# A nanobody against a Phytoplasma DnaB-like domain

This site mixes greasy and polar chemistry. Leucine, tyrosine, methionine and proline side chains lie among amides and backbone groups, across helices and loops. A binder has to cover the nonpolar surface without leaving the polar groups short of hydrogen-bond partners.

The target is a DNA helicase DnaB-like N-terminal domain-containing protein from Phytoplasma, possibly a single domain of it, and the binder is a 120-residue nanobody. All structures and binding changes here are a model's predictions, not observations.

Target sequence: MIEAERALLGVVLLNPKIISLVFNEITETDFYSPHHKYIFKAMKTLHQNNKEIDYVSISAILENEKLLKQIGGIDYLNELSYSMPSPRHLETYIDLIKETSLKR

Starting nanobody: QVQLVESGGGLVQAGGSLRLSCAASGSIFSVLMMGWYRQAPGKQREVVATSLSNGGTRYADSVKGRFTISRDNDKNTVDLQMNNLKPEDTADYYCRAIVLTRTLRLDDYWGQGTQVTVSS

The predicted pose of the binder on its target:
Amino acid sequence: MIEAERALLGVVLLNPKIISLVFNEITETDFYSPHHKYIFKAMKTLHQNNKEIDYVSISAILENEKLLKQIGGIDYLNELSYSMPSPRHLETYIDLIKETSLKR
Amino acid sequence: QVQLVESGGGLVQAGGSLRLSCAASGSIFSVLMMGWYRQAPGKQREVVATSLSNGGTRYADSVKGRFTISRDNDKNTVDLQMNNLKPEDTADYYCRAIVLTRTLRLDDYWGQGTQVTVSS
């Protein structure tokens, strides 16, 4: 579900410290949206290189790979941060992403 | 669990200023968003300003340039500096927080509200 993907990415953008917990459960191939795959992979690259995960660092990676415009620019990253849904357990979003991935 | 405590409301003449403050306390891993909403009599509650943990801010068009939201992540507080107040700013002002708890749950909390009255 695209909404669950947006919510998860938004929470990571607002609290990047949780990214290692997310990596234990999900890979970029679990995302339905190609744009979300690119964003998640950029987050993974930053994490693996001990770099801060934020709008600027993600944008730099995606720009270098010529993908930033394709995902909707830095405006889309900003929209993800503001698209947090009604209160739910974070693992609910993780579980939805994993379930839809397995069905594919 | 999480409590929001608001302060700073009151009566002020048009053109004046007020500063609202809100503090979040309790079982918090991370406060992802804090913001101010308002509700005038007979109207729906509306967003005034929001502050994200990553520094992002947004304002309602009606308050841009007059109101400034600021956040202290160490204290989990958010302030709203309201300048050049107008009678149409009269409302109950509510603090809101979206928090990530230590059990990794996203929770949505609202304060009790503080009244702002702007006299002409």

Numbering is sequential along each chain, with no antibody scheme. At the start, binder CDR1 lies by target L14 and N15, CDR2 by target L14 and Y82, and CDR3 along target M84 to Y93. Each step makes replacements in the binder and is compared with the current lead, the best design so far.

## The three binding loops

Step 1 makes S30N/L52I/T57I/I98K, and predicted affinity is far lower. In the starting design, binder S30 hydrogen-bonds to target N15, L52 rests against target L14, S81 and Y82, T57 grazes target Y82, and I98 meets target M84. The variant cannot be placed reliably, so no single replacement can be blamed.

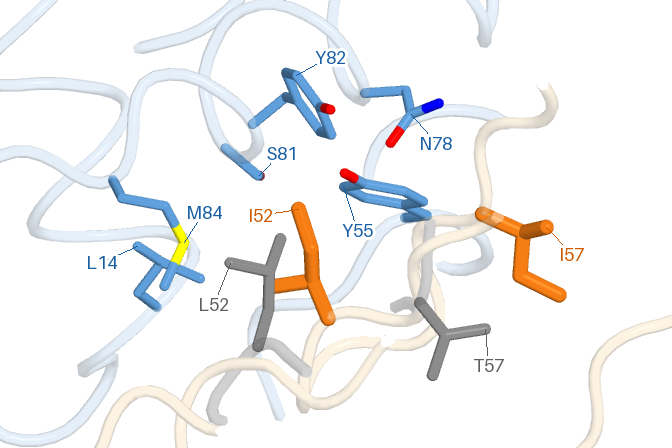
L52I and T57I near target L14, S81 and Y82, with old side chains gray, new ones orange and target residues blue. Throughout, dashed lines are the polar contacts of just the one model drawn; the discussion ignores those that don't recur across predictions.

Step 2, M33L/L52I/R58K/R105Y, is predicted to strengthen binding. Binder L33 sits against target M84, which the methionine only brushed. I52 keeps target L14 and Y82 but loses S81, and K58 lies on target Y82 as the arginine did. Y105 extends its position's contact from target H89 to P87 and R88, plausibly because a neutral ring suits proline and avoids placing like charges together.

Elsewhere, binder D107 takes over from D108 at target P87, while binder L32 leaves target M84 and N54 leaves target L14. The gain belongs to the group, and all four replacements enter the current lead.

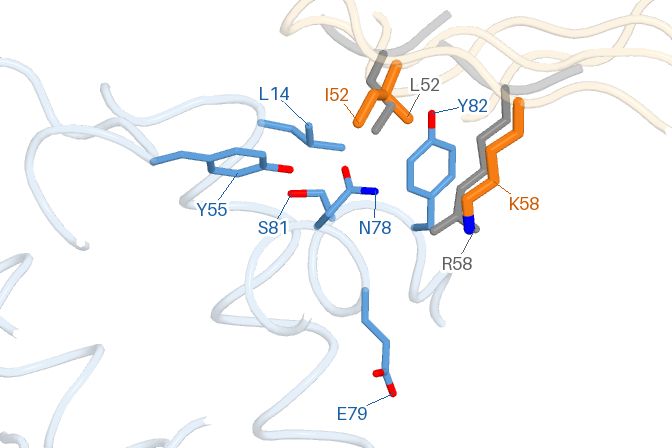
L52I and R58K near target L14, N78 and Y82.

With I52L/I98L in step 3, computed binding goes down sharply. The current lead's I52 covers target L14 and Y82, and its I98 touches target M84. Both replacements only move a branch on a nonpolar side chain, yet the model finds no dependable arrangement. The old contacts do not explain so large a loss.

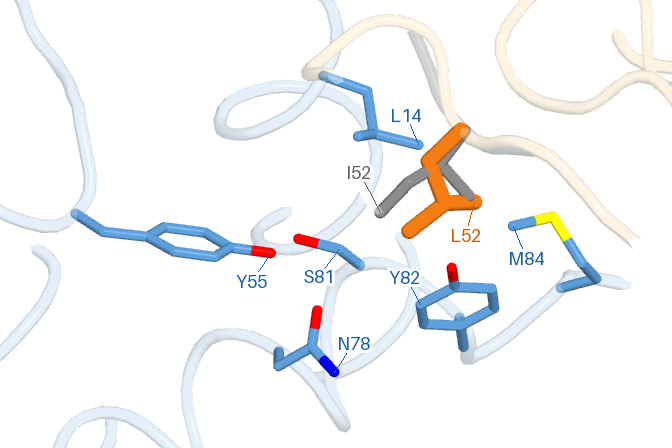
I52L near target L14, Y82 and M84, overlaid on the earlier design's pose.

Step 4 tests F29H/S30L/N54Y/Y105H, which is much less likely to bind, by the model. Binder F29 lies against target N15 and I18, S30 and N54 hydrogen-bond to target N15 and Y55 respectively, and Y105 spans target P87 to H89. Changing two small polar residues and two rings together may disturb too much, though the variant's placement is too uncertain to tell.

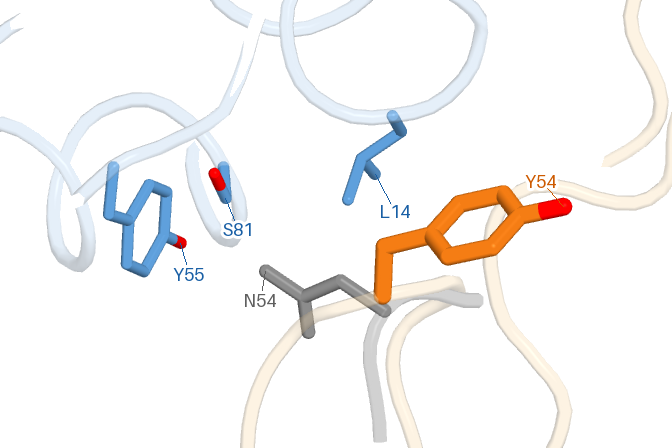
N54Y beside target L14, Y55 and S81, overlaid on the earlier design's pose.

In step 5, N54L/L100M/T103G/L104H is expected to hurt badly, and no credible complex emerges. A leucine side chain cannot make binder N54's hydrogen bond to target Y55. In CDR3, L100 only skims target N15 and I18, T103 skims target H89, and L104 pairs its backbone with that of target L90. Glycine might loosen the loop enough to upset that pairing.

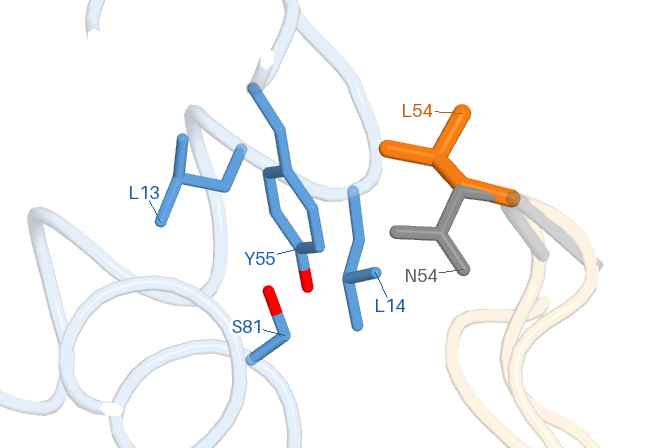
N54L beside target L13, L14, Y55 and S81, overlaid on the earlier design's pose.

Predicted affinity for step 6, L33I/N54D/L104N/Y105L, is much lower, with the binder's position unresolved. The replacements alter residues that meet target M84, Y55, L90 and P87 to H89, respectively. Aspartate keeps asparagine's shape but adds a charge and cannot donate a hydrogen bond. All three variants at binder position 54 fare poorly, though each carries other replacements.

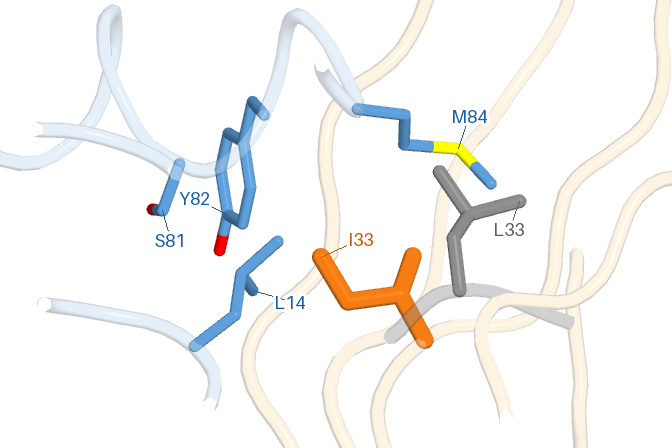
L33I near target L14, Y82 and M84.

Step 7 makes S30G/I98L, and computed binding stays about level. Binder G30 gives up the hydrogen bond to target N15, while L98 trades a firm contact with target M84 for glancing ones with M84 and P85. Neither original contact seems essential. The result also shows that I98L does not always bring the loss seen in step 3.

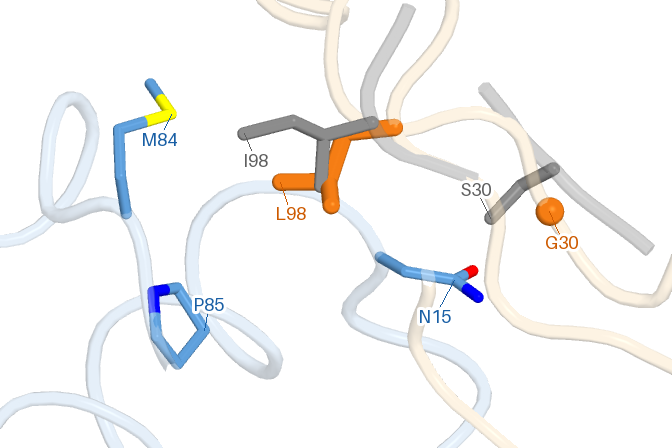
I98L and S30G with target N15, M84 and P85.

S30A/L100N/Y105W/L106M, step 8, is predicted to weaken binding greatly, leaving no trustworthy structure. Binder S30 and L100 are near target N15, and Y105 covers target P87 to H89. L106 nestles against target V11, P85 and Y93 and pairs its backbone with that of target R88. Since position 30 tolerated glycine, the CDR3 replacements are the likelier cause, perhaps through a bulkier ring or the loss of leucine's branched shape.

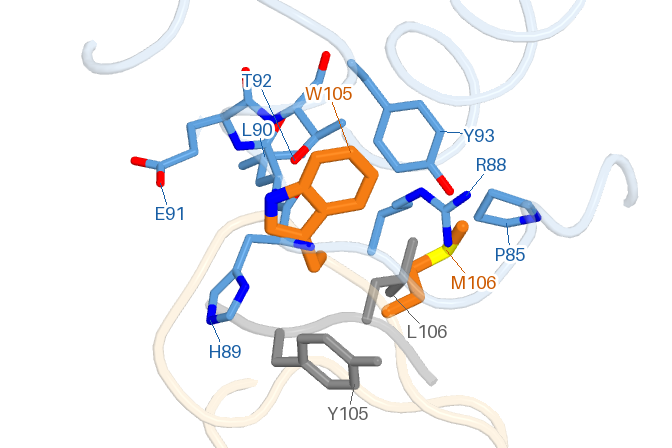
L106M and Y105W along target P85 and R88 to Y93, overlaid on the earlier design's pose.

Step 9 introduces I52L/S53Y/G56S/Y105G, and the model rates binding far less likely. Beside binder I52, S53 hydrogen-bonds to the backbone of target L14, and the backbone of G56 bonds to target Y82. Larger residues could crowd this close approach, while glycine at 105 removes the ring from target P87 to H89. With no settled pose, these remain guesses.

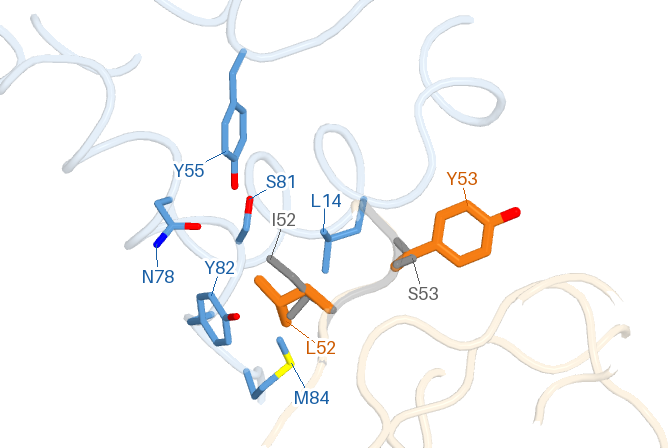
I52L and S53Y near target L14, Y55 and Y82, overlaid on the earlier design's pose.

## Around target L14, Y82 and M84

Step 10 makes L32Y alone, and computed binding drops steeply. Binder L32 in CDR1 sits against target V11 and L14, and the tyrosine variant has no reliable placement. In this lead's arrangement, the longer ring with its polar tip may not fit the space that leucine fills.

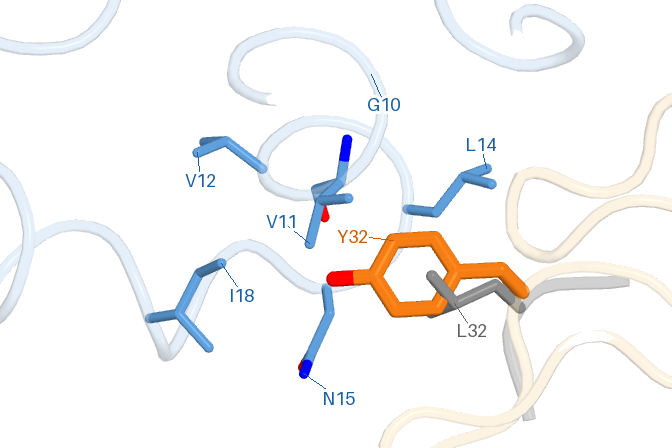
L32Y near target V11, L14 and N15, overlaid on the earlier design's pose.

For K58M in step 11, predicted affinity is far lower. Binder K58 lies against target Y82, and the model cannot position the methionine version with confidence. Methionine offers a similarly flexible chain without the charge, which suggests that nonpolar contact alone is insufficient here. Lysine's amino group may interact favorably with the aromatic ring or nearby polar groups.

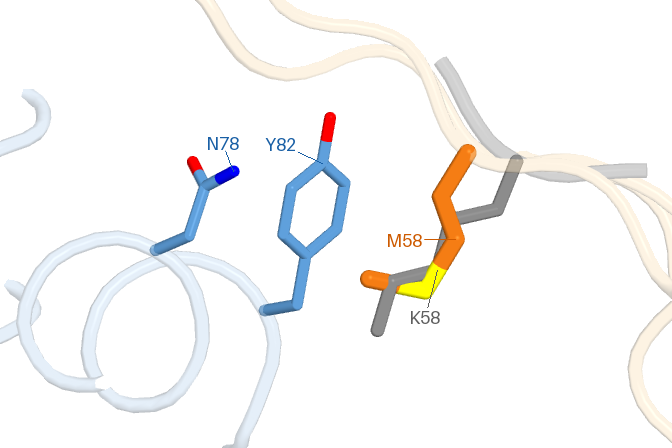
K58M beside target N78 and Y82.

Step 12, K58R, is expected to hurt. Binder R58 still lies against target Y82, so the contacts do not account for the difference. With step 11, the predicted order is lysine, then arginine, then methionine. Positive charge appears useful, and lysine's smaller head may fit better.

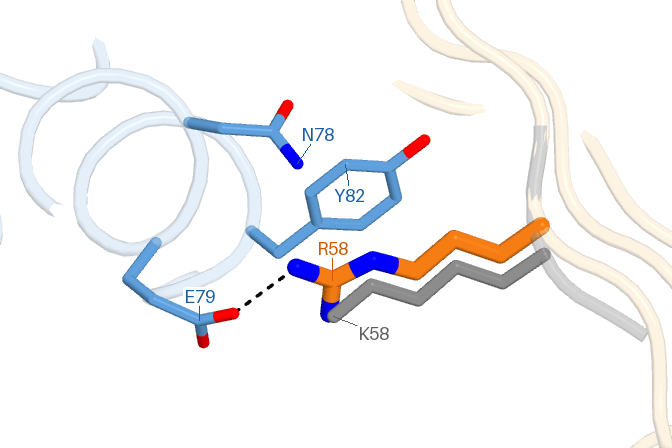
K58R beside target N78, E79 and Y82.

L33E/I52L/T57I/T101G in step 13 is predicted to weaken binding severely, and its pose is uncertain. Glutamate puts a charge where binder L33 meets the nonpolar target M84, a plausible cost. The set also alters I52 at target L14 and Y82, T57, whose backbone bonds to target Y82, and T101, which has no lasting target contact. Their effects cannot be separated.

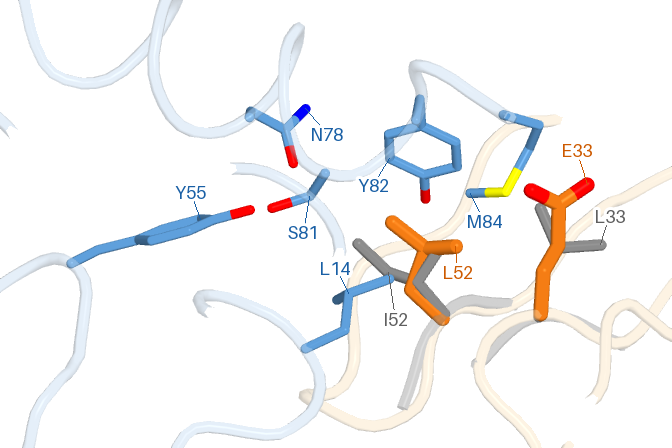
I52L and L33E near target L14, Y82 and M84, overlaid on the earlier design's pose.

Step 14 makes I98V, with predicted affinity essentially unchanged. Valine is one carbon shorter and loses binder I98's steady contact with target M84. As in step 7, that contact seems to contribute little, and the current lead stays.

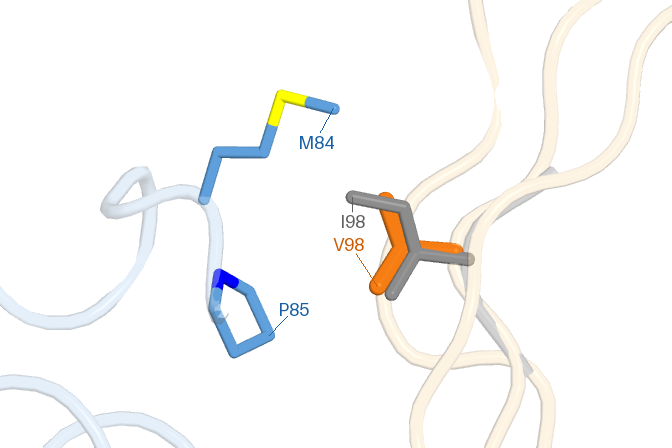
I98V near target M84 and P85.

Computed binding goes down heavily in step 15 with S30L/S53R. The two binder serines hydrogen-bond to target N15 and the backbone of target L14, and the variant finds no convincing position. Since the first bond was dispensable in step 7, added bulk at either site or the loss of the second bond is the more plausible explanation.

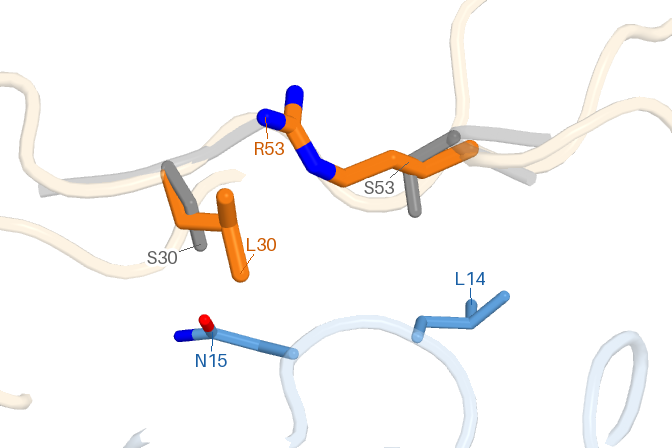
S30L and S53R beside target L14 and N15, overlaid on the earlier design's pose.

Step 16, I52L/I98K, is more likely to bind, by the model. Binder L52 keeps target L14 and Y82, and K98 touches target M84, presumably with the hydrocarbon part of its chain. Nearby, binder L32 regains target M84 and N54 regains target L14, while T57 loses its backbone bond to target Y82.

This design differs from the step 3 variant only in having lysine instead of leucine at 98, so lysine is favored alongside L52. Its own contacts do not show why. Both replacements join the current lead.

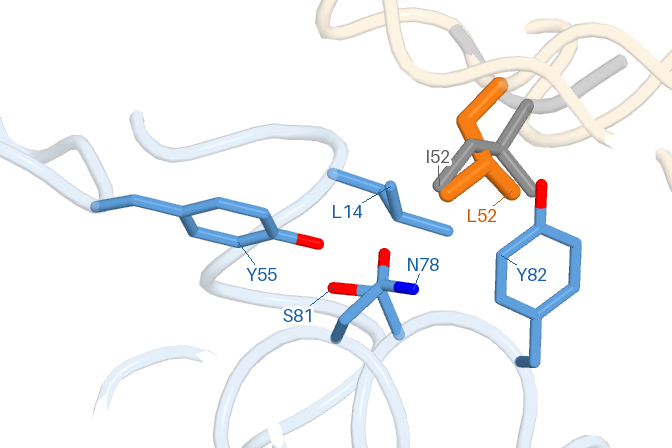
I52L near target L14, S81 and Y82.

Step 17 makes L32Y on this lead, and predicted affinity is far higher. Binder Y32 keeps leucine's contacts with target L14 and M84, drops V11, and adds hydrogen bonds to target N15 and the backbone of P85. Tyrosine thus appears to serve both the nonpolar and the polar character of the site.

The pose shifts. Binder L33 gains contact with target M84, and T50 forms backbone and side-chain hydrogen bonds to target Y82. Binder F29 leaves target I18, S30 leaves target N15, and S53 loses its bond to the backbone of target L14. The same replacement fared poorly in step 10, and only I52L/I98K separates the two backgrounds, so that pair may permit the new arrangement. Y32 is kept.

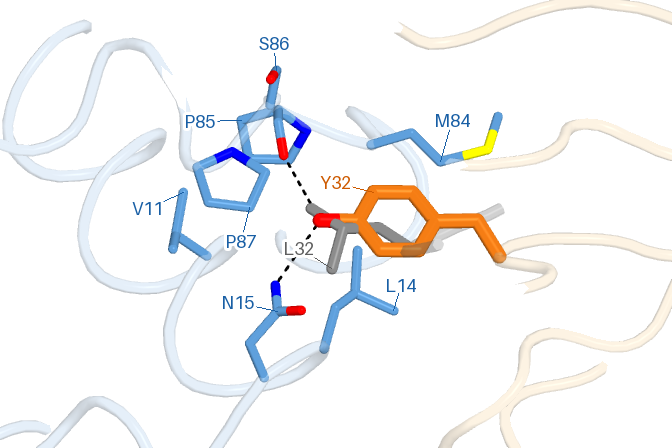
L32Y among target L14, N15, M84 and P85.

## What this target wants from a binder

The best design is that of step 17, which differs from the start by L32Y/M33L/R58K/I98K/R105Y. Its predicted affinity is far higher than the starting nanobody's, and its interface is modelled with confidence.

Final nanobody: QVQLVESGGGLVQAGGSLRLSCAASGSIFSVYLMGWYRQAPGKQREVVATSLSNGGTKYADSVKGRFTISRDNDKNTVDLQMNNLKPEDTADYYCRAKVLTRTLYLDDYWGQGTQVTVSS

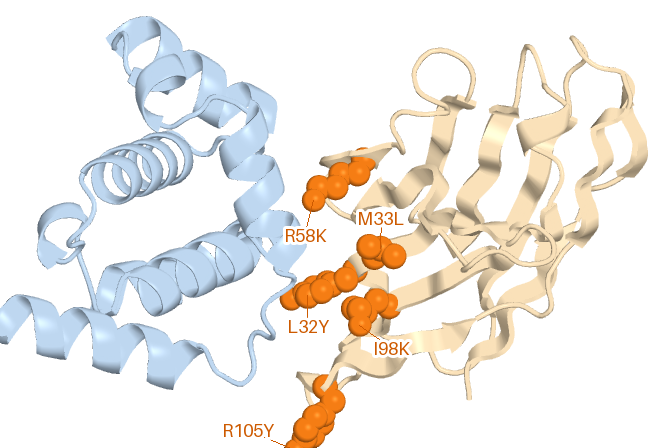
The whole final complex, with the target pale blue, the binder pale orange and side chains that differ from the start as orange spheres.

The predictions favor nonpolar cover over target L14, Y82 and M84, edged with hydrogen bonds. Binder position 32 wants tyrosine, reaching target N15 and P85, when L52 and K98 accompany it. Leucines at binder positions 33 and 52 supply more cover, and K98 also meets target M84. At target Y82, the model favors lysine at binder position 58, supported by the hydrogen bonds of T50.

Small polar residues suit the CDR2 edge, where binder N54 bonds to target S81 and the backbone of L13, and the backbone of T57 bonds to target N78. In CDR3, binder L100 and L104 cover target P87, the backbone of L104 bonds to target S86, and Y105 both rests against and bonds to target R88. These preferences rest on contacts and grouped replacements, so they are less certain.

The predictions argue against methionine or arginine at binder position 58 and against Y32 in the I52/I98 background. More tentatively, they disfavor bulk at 30 and 53, negative charge at 33, and replacing N54 or Y105. A replacement that fares poorly in one background can be worth retesting once its neighbors change.